# Side-chain swaps in an antibody Fv against an archaeal PIN domain

The starting design was an antibody Fv set against a largely helical face of a PIN domain-containing protein from a Candidatus Woesearchaeota archaeon.

Target: MNYFFDTYALIELIEGNEQYKKYFSETVITLRDNLAEMYYFLLKTYGEKKALFYCEKFSRIVVDFPLSAISKAMLFRYANKKKKLSYIDSFGYTYALEHDLAFVTGDRAFKGMKNVEIVR

Starting design: VH: EVQLVESGGGLVQPGGSLRLSCAASGYTISEYTTNWVRQAPGKGLEWVGMINPGARYIRYNQKFKDRFTISVDKSKNTLYLQMNSLRAEDTAVYYCARRDSSPSDNAFGYWGQGTLVTVSS VL: DIQMTQSPSSLSASVGDRVTITCRASKTVYDFLAWYQQKPGKAPKLLIYSADKLHSGVPSRFSGSGSGTDFTLTISSLQPEDFATYYCQQNLLTSPTFGQGTKVEIK

Computed backbone of the complex, before any changes:
């Protein structure tokens, strides 16, 4: 199974959450925007050294979000506007759905959606 | 000048509760992660947990997660460590500590003086 | 979790001696390693960060080396104010862990 990690999932993996150990041998991808959010969180929490270390470590799993996918992502966000999903989560989820990936997140707003694994 | 001052330590009976304070000055507490570290008499240093108030992010040493709670009062520039169900082995000096502003490394350049908690009948 | 093991647990030395303290991590911590000095009744003081970088205001007789799992703190010529307990710390993981300490005593 191939997986898409949102920013929450990336951070929980870094923090050593035992619920994420099952992903160590799996194929995981993410978007540039998720990596940027992760960097900013790590920068504020631990300083630039740790932020840079993990940004470089995860750079290998970053995939491009094509411009042609913007409309589908934004229509999804609009259809689910009551859930108050971020732009980045909307990009990540619709990318995962389009590529038959499991979307791994801690956000319960995704509960019941196709291809979602909620791991806290 | 960055300063951290712990208070609220004292003598408490087993099973009791105590709240420690870490008052920060010289910076805004939400700008940095602050760590709680303890040291039992004659023993080494043990990380208790941390809070990044700006990111609303809290983590605990698993040993303490069910008994200790970290919180913040941003208006007082102060963090708290609430300790419940205290045991004799919780007797220690409790420090708060944070990283330097520069260089941007996570080593703890600032420490308070510590506050002693004694858990004894 | 990453365990940090210091060696020796204590040592006796004279002023002017070269002192070496080692720290071993149970898993690689790369260069996410700090050294602290602590005197009785006082808070720890940061000496070395990122394995080998001297913290501001720390005398140049202190130096750090190593990466991965094996690290060394060296005091090139021990001074009277250097009699203290020294701790290593990994800060790669959120749950930083400290070595058990090395007490440096007057011979």
């Amino acid at each position: 199974m191939n997986y898409f990690f949102d920013t929450y999932a990336l951070i929980e993996l870094i923090e050593g959450n035992e619920q994420y150990k099952k992903y160590f041998s799996e194929t995981v991808i993410t978007l540039r925007d998720n990596l940027a959010e992760m960097y900013y969180f790590l920068l504020k929490t631990y300083g630039e050294k740790k932020a840079l270390f993990y940004c470089e470590k995860f750079s290998r799993i970053v995939v491009d979000f094509p411009l042609s996918a913007i409309s589908k992502a934004m229509l999804f966000r609009y259809a689910n506007k009551k859930k108050k999903l971020s732009y980045i989560d909307s990009f990540g989820y619709t990318y995962a759905l389009e590529h038959d990936l499991a979307f791994v997140t801690g956000d319960r707003a995704f509960k019941g959606m196709k291809n979602v694994e909620i791991v806290r | 000048e960055v300063q951290l001052v712990e208070s609220g330590g004292g003598l408490v009976q087993p099973g009791g509760s105590l709240r420690l304070s870490c008052a920060a000055s010289g910076y805004t507490i939400s700008e940095y992660t602050t760590n709680w570290v303890r040291q039992a008499p004659g023993k080494g240093l043990e990380w208790v947990g941390m809070i990044n108030p700006g990111a609303r992010y809290i983590r605990y040493n698993q040993k303490f997660k069910d008994r200790f709670t970290i919180s913040v009062d941003k208006s007082k520039n102060t963090l708290y460590l609430q300790m419940n169900s205290l045991r004799a082995e919780d007797t220690a000096v409790y420090y708060c500590a944070r990283r330097d502003s520069s260089p941007s490394d996570n080593a703890f350049g600032y420490w308070g003086q510590g506050t002693l908690v004694t858990v004894s009948s | 979790d990453i365990q940090m093991t210091q060696s020796p647990s204590s040592l006796s030395a004279s002023v002017g001696d070269r002192v070496t303290i080692t720290c071993r991590a149970s898993k690689t911590v790369y260069d996410f390693l700090a050294w602290y000095q602590q005197k009785p009744g006082k808070a720890p003081k940061l000496l070395i960060y990122s394995a080998d970088k001297l913290h501001s205001g720390v005398p140049s007789r202190f130096s750090g080396s190593g990466s991965g799992t094996d690290f060394t703190l060296t005091i090139s010529s021990l001074q009277p104010e250097d009699f203290a307990t020294y701790y290593c710390q990994q800060n790669l993981l959120t749950s930083p862990t400290f070595g058990q300490g090395t007490k440096v005593e007057i011979k």

All structures and outcomes here were computed, and no affinity was measured. Heavy-chain (HC) and light-chain (LC) residues are numbered sequentially along each chain; residues without a chain label are the target's.

HC CDR-H2 lay across Glu12, Glu15, Phe41, Thr45 and Tyr46, while CDR-H3 followed the stretch from Tyr46 to Lys49. LC CDR-L1 covered Lys49, Lys50 and Phe53, and CDR-L3 reached back toward Glu15. Each trial was compared with the working design, the best so far.

## Trial 1: LC Y30L/D31S

In CDR-L1, LC Tyr30 rested on Phe53, and LC Asp31 held Lys49 by a salt bridge and a backbone hydrogen bond. With Y30L/D31S, binding was expected to decrease sharply. No reliable complex emerged, perhaps because an aromatic contact and a charge pair were removed together.

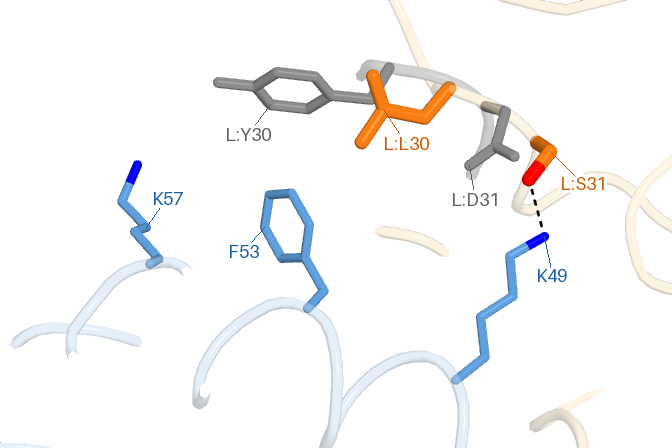
LC Y30L/D31S beside Lys49, Phe53 and Lys57, with old side chains gray, new ones orange and target residues blue. Each close-up shows one of several predicted models, with close polar atoms joined by dashes; the discussion ignores those that don't recur across predictions.

## Trial 2: HC Y57W, LC D31S

HC Tyr57 in CDR-H2 lay against Phe41 and hydrogen-bonded to Glu15; LC Asp31 paired with Lys49. In this variant, the modelled interaction was weakened. HC Trp57 reached Ile11 but lost the Glu15 bond, and LC Ser31 offered Lys49 only hydrogen bonds. Extra nonpolar surface apparently could not repay the polar losses.

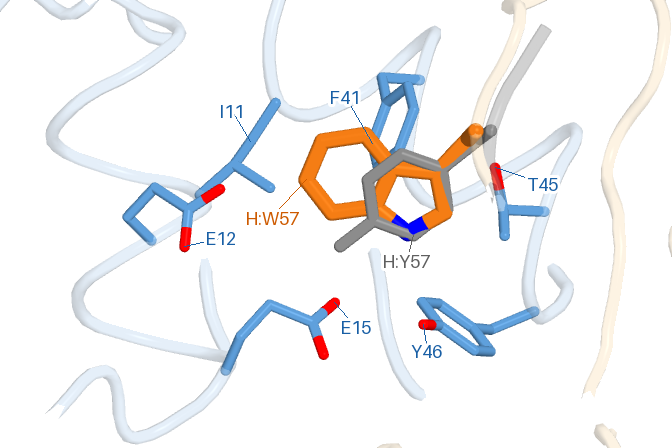
HC Y57W near Ile11, Glu15 and Phe41.

## Trial 3: HC A55Q, LC Y30I

HC Ala55 in CDR-H2 touched Phe41, and LC Tyr30 touched Phe53. Predicted affinity went down. HC Gln55 extended to Lys44 and LC Ile30 still met Phe53, so the contacts gave no clear explanation, though isoleucine may suit that ring less well than tyrosine.

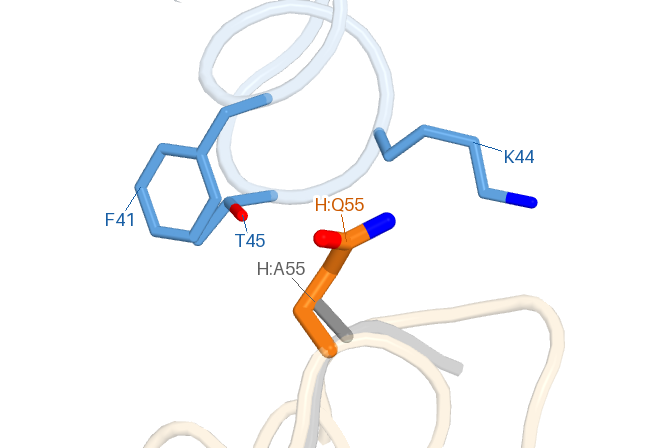
HC A55Q near Phe41, Lys44 and Thr45.

## Trial 4: HC N52Q, LC D31W/L92F/T94N

HC Asn52 hydrogen-bonded to Thr45, and LC Asp31 paired with Lys49. In CDR-L3, LC Leu92 contacted Lys50 and Phe53, while LC Thr94 hydrogen-bonded to Glu15 and Tyr46. Introducing these swaps greatly lowered predicted affinity. The binder could not be placed with confidence; crowding by larger side chains was one possible cause.

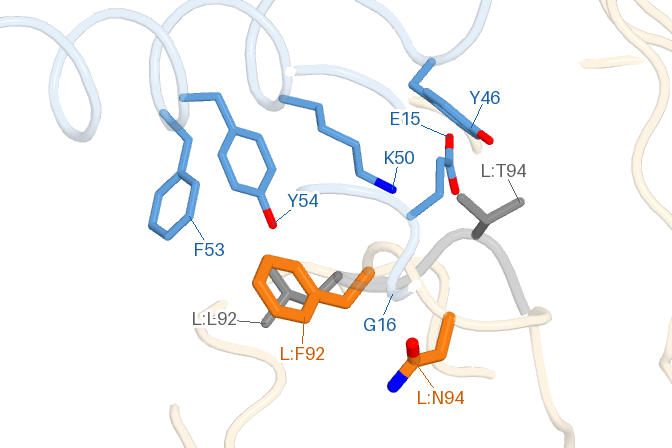
LC L92F/T94N near Glu15, Tyr46, Lys50 and Phe53.

## Trial 5: HC Y57L, LC N91E

HC Tyr57 spanned Glu15 and Phe41, whereas LC Asn91 in CDR-L3 only grazed Lys50. Together the swaps impaired computed binding. HC Leu57 met Phe41 and Thr45 but could not bond to Glu15, and LC Glu91 formed no salt bridge. Hydrogen bonds from HC Asn52 to Thr45 and LC Thr94 to Tyr46 also vanished, suggesting a loosened polar network.

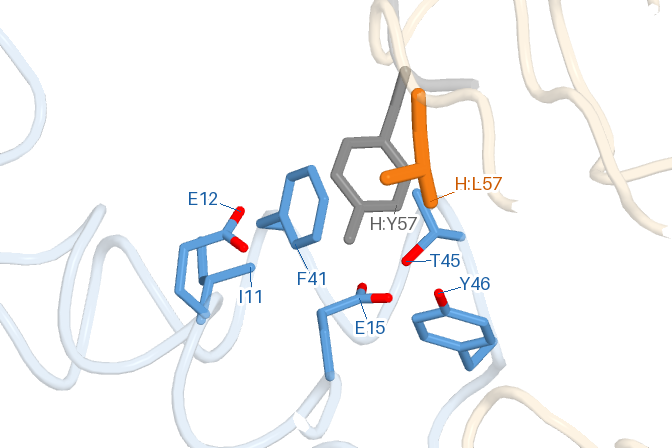
HC Y57L near Glu15, Phe41 and Thr45.

## Trial 6: LC D31G/S50V

LC Asp31 and LC Ser50, the latter in CDR-L2, both bonded to Lys49. With D31G/S50V introduced, predicted affinity fell steeply. LC Gly31 made no lasting contact, and LC Val50 merely brushed the lysine. Neither side chain can accept a hydrogen bond, which probably left its charged tip poorly satisfied.

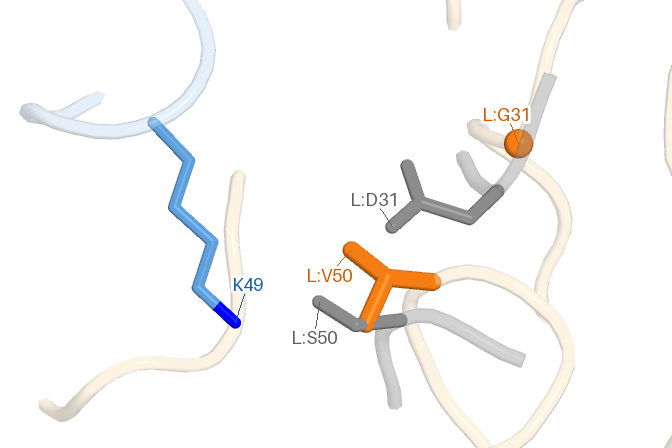
LC D31G/S50V around Lys49.

## Trial 7: LC Y30L/F32Q/T94V

LC Tyr30 and LC Phe32 shared Phe53, with LC Phe32 also lying along Lys49 and Lys50. LC Thr94 bonded to Glu15 and Tyr46. Binding was expected to drop substantially, and the model found no dependable arrangement. Stripping both rings from CDR-L1 plausibly mattered, though the lost threonine hydroxyl could have contributed.

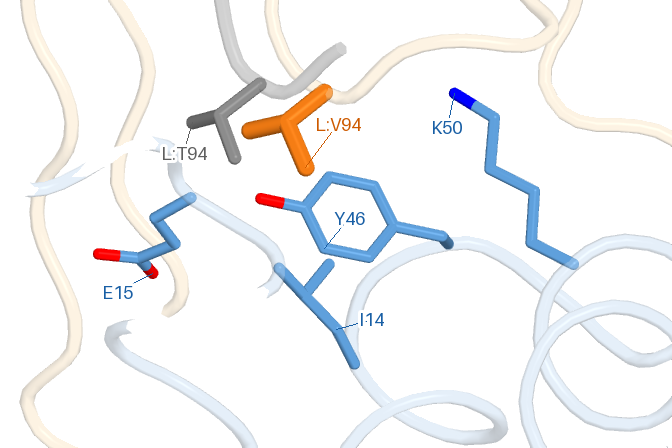
LC T94V near Ile14, Glu15 and Tyr46.

## Trial 8: HC Y57I/S104F/N106H, LC Y30Q

HC Tyr57 bonded to Glu15, and LC Tyr30 leaned on Phe53. In CDR-H3, HC Ser104 touched Glu48 and shared a backbone hydrogen bond with Lys49, while HC Asn106 touched Tyr46. The predicted interaction was severely weakened. With the docking uncertain and several loops altered, no single cause could be assigned.

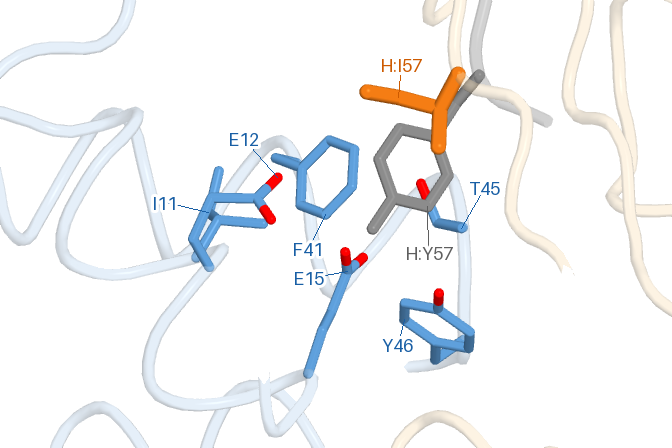
HC Y57I near Glu15, Phe41 and Tyr46.

## Trial 9: HC Y57H, LC L92D

HC Tyr57 contacted Glu15 and Phe41; LC Leu92 sat against Phe53, its backbone bonded to Lys50. Predicted affinity went up, and this became the working design.

HC His57 kept both the Glu15 hydrogen bond and the Phe41 contact, as the tryptophan and leucine had not. LC Asp92 traded the old contacts for a hydrogen bond to Tyr54. Nearby, HC Asn52 shifted its bond from Thr45 to the Lys44 backbone, and HC Arg59 left Glu12 for Glu15. A compact polar ring and an acid near the lysine-rich helix both seemed suitable, but their contributions could not be separated.

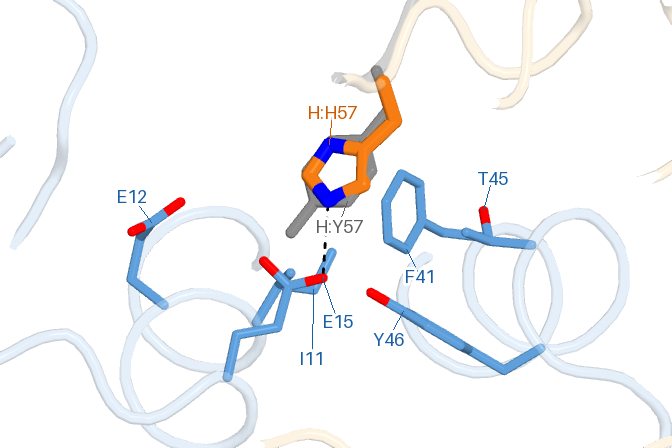
HC Y57H near Glu12, Glu15 and Phe41.

## Trial 10: HC D105Y, LC F32Y/L93Y

HC Asp105 now touched Gly47 and bonded to the Glu48 backbone. LC Phe32 covered Lys49, Lys50 and Phe53, and LC Leu93 nestled among Ile14, Glu15, Tyr46, Lys50 and Tyr54. Introducing the tyrosines lowered predicted affinity drastically. No trustworthy pose remained, possibly because these close-fitting sites lacked room.

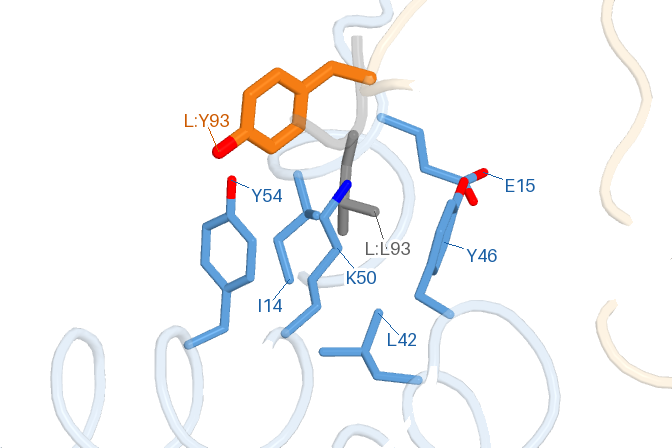
LC L93Y among Ile14, Tyr46, Lys50 and Tyr54.

## Trial 11: HC A55E, LC H55Q/T94L

HC Ala55 touched Phe41, LC His55 in CDR-L2 had no persistent contact, and LC Thr94 now only skimmed Ile14, Glu15 and Gly16. The combination badly impaired modelled binding.

HC Glu55 formed a salt bridge with Lys44, LC Leu94 settled against Glu15, and LC Gln55 stayed off the target. HC Arg59 regained Glu12 but lost hydrogen bonds to Tyr46 and the Glu15 backbone, and HC Arg99 lost one to the Lys44 backbone. These mixed changes did not explain so large a decline.

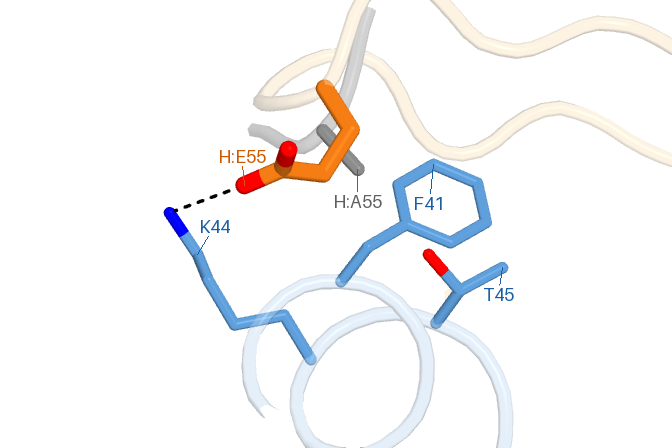
HC A55E near Phe41, Lys44 and Thr45.

## Trial 12: HC R59Q, LC L93M

HC Arg59 in CDR-H2 made a salt bridge with Glu15 and bonded to Tyr46, while LC Leu93 occupied the pocket around Ile14 and Tyr54. With R59Q and L93M introduced, computed affinity fell. LC Met93 additionally reached Leu42, and HC Gln59 kept the Tyr46 bond but not the salt bridge. The missing positive charge was the likelier cost.

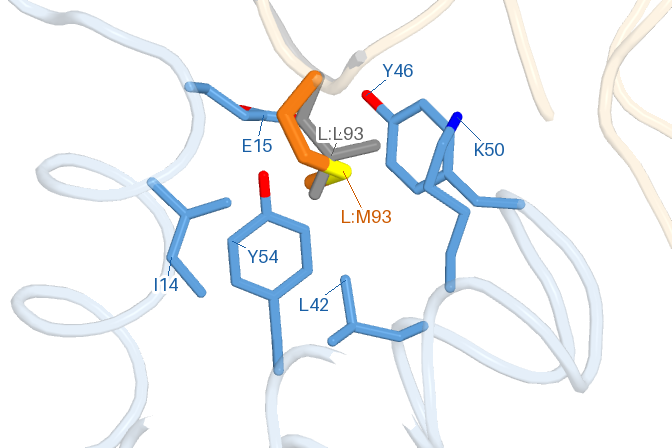
LC L93M among Ile14, Leu42, Tyr46 and Tyr54.

## Trial 13: HC N52H, LC L93E/T94L

HC Asn52 touched Thr45 and bonded to the Lys44 backbone. LC Leu93 sat in its pocket, and LC Thr94 lay loosely by Glu15. Binding was expected to increase, and the swaps were carried forward.

HC His52 kept its bond and also leaned on Lys44. LC Glu93 left the pocket for Glu15 and Gly16, while LC Leu94 rested on Glu15 with a backbone-to-backbone hydrogen bond. HC Arg59 recovered Glu12, at the expense of its Tyr46 bond. CDR-L3 may have reseated more favorably, since an acid beside Glu15 would hardly help by charge alone.

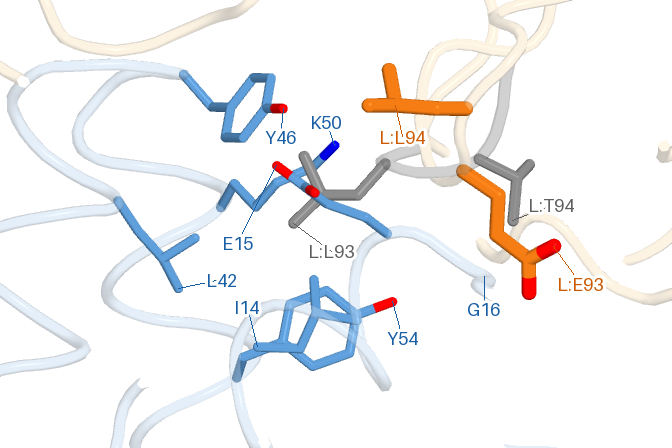
LC L93E/T94L near Ile14, Glu15, Gly16 and Tyr46.

## Trial 14: HC M50L/A55Y/S104H, LC D31E

HC Met50 touched Tyr46, HC Ala55 touched Phe41, HC Ser104 grazed Glu48 and Lys49, and LC Asp31 paired with Lys49. The modelled interaction was greatly weakened, leaving no credible complex. Keeping an acid at LC 31 did not rescue the combination; its extra length or the new HC rings may have spoiled the fit.

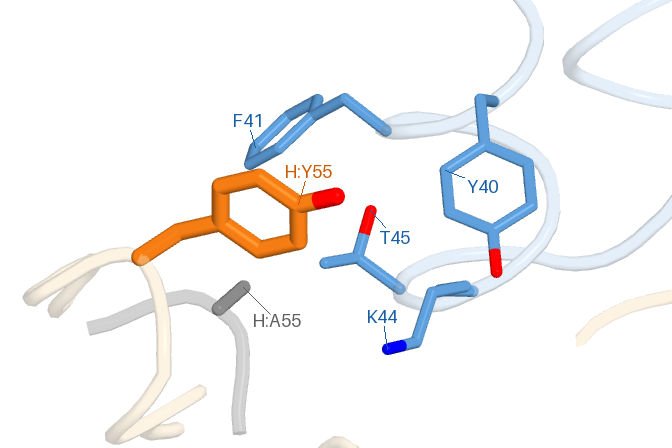
HC A55Y near Tyr40, Phe41 and Lys44.

## Trial 15: HC R59Y/S104P/D105Y, LC F32A

HC Arg59 bridged Glu12 and Glu15. Around Lys49, HC Ser104 made slight contact, HC Asp105 formed a salt bridge, and LC Phe32 supplied a nonpolar face. Predicted affinity went far down. The binding mode became uncertain, plausibly because charge pairs on both sides and a central ring disappeared at once.

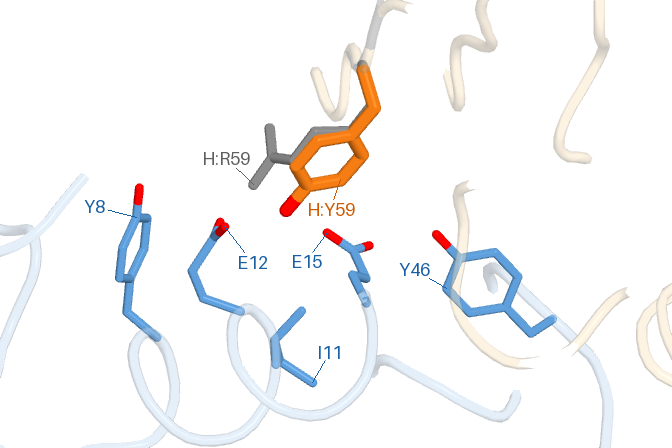
HC R59Y near Glu12, Glu15 and Tyr46, with the variant overlaid on the earlier design's pose.

## Trial 16: HC A55E/N106D, LC N91H/P96L

HC Ala55 touched Phe41 and HC Asn106 touched Tyr46. The backbone of LC Asn91 bonded to Lys50, while LC Pro96 made no regular contact. Introducing these swaps raised predicted affinity, giving a new working design.

HC Glu55 and HC Asp106 kept the earlier contacts and added salt bridges to Lys44 and Lys50, respectively. LC His91 retained the backbone bond, and LC Leu96 stayed clear of the target. Charge matching was the likely benefit, although the same Lys44 bridge had accompanied a large loss in trial 11 and so was no guarantee.

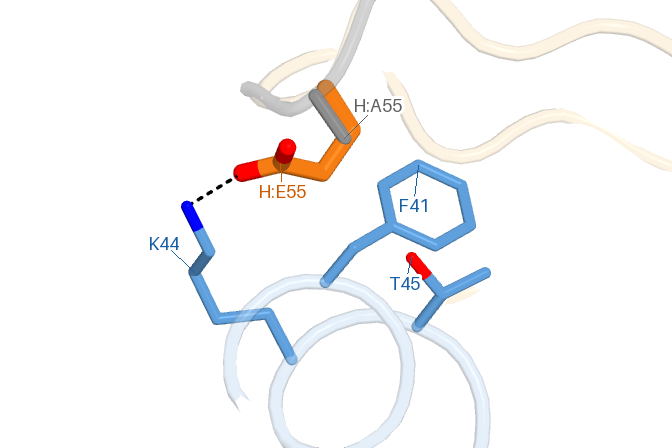
HC A55E beside Phe41, Lys44 and Thr45.

## Trial 17: HC H57E, LC D31Y

HC His57 bonded to Glu15 and touched Phe41; LC Asp31 paired with Lys49. These swaps strongly impaired predicted binding. HC Glu57 kept only Phe41, and its charge probably repelled Glu15. LC Tyr31 lay against Lys49 without a salt bridge, and LC Ser50 lost its hydrogen bond to that lysine.

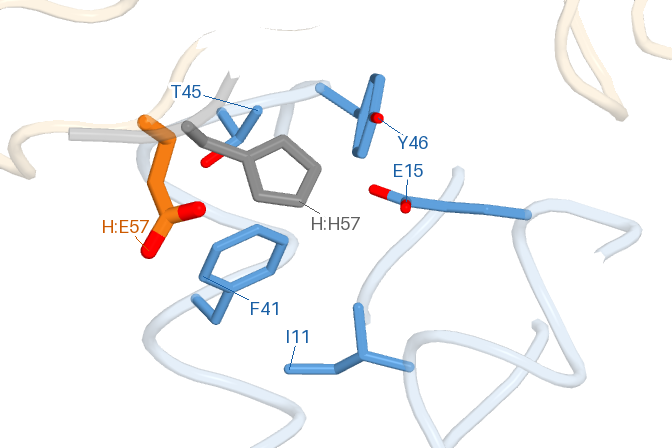
HC H57E near Glu15, Phe41 and Tyr46.

## The final design and what the target wants

The best design came from trial 16 and carried HC N52H/A55E/Y57H/N106D and LC N91H/L92D/L93E/T94L/P96L. Its interface was modelled with confidence, and it was predicted to bind far better than the start.

Final design: VH: EVQLVESGGGLVQPGGSLRLSCAASGYTISEYTTNWVRQAPGKGLEWVGMIHPGERHIRYNQKFKDRFTISVDKSKNTLYLQMNSLRAEDTAVYYCARRDSSPSDDAFGYWGQGTLVTVSS VL: DIQMTQSPSSLSASVGDRVTITCRASKTVYDFLAWYQQKPGKAPKLLIYSADKLHSGVPSRFSGSGSGTDFTLTISSLQPEDFATYYCQQHDELSLTFGQGTKVEIK

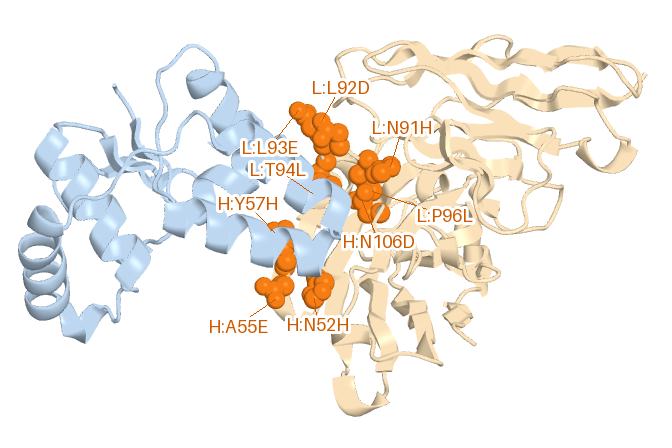
The final complex, with the target pale blue, the binder pale orange and side chains that differ from the start as orange spheres.

Since no swap was tested alone, the preferences at each position remained inferences. The predictions favored acids facing the target's lysines: HC Glu55 at Lys44, HC Asp106 at Lys50, and HC Asp105 and LC Asp31 at Lys49, backed by the hydroxyl of LC Ser50. The acidic Glu12/Glu15 patch suited the positive charge of HC Arg59 and a compact hydrogen-bonding ring, HC His57, which also covered Phe41.

They also favored aromatic LC Tyr30 and LC Phe32 over Phe53, with HC Met50 against Tyr46. HC Thr33, HC His52, HC Ser104 and LC Leu94 secured the target's backbone, and LC Asp92 accepted a hydrogen bond from Tyr54. Filling the pocket beside LC 93 appeared dispensable.

On these predictions, the things to avoid were replacing LC Asp31, removing the CDR-L1 rings, neutralizing HC Arg59, giving up the Glu15 bond at HC 57, and crowding HC 104 or 105 with large rings.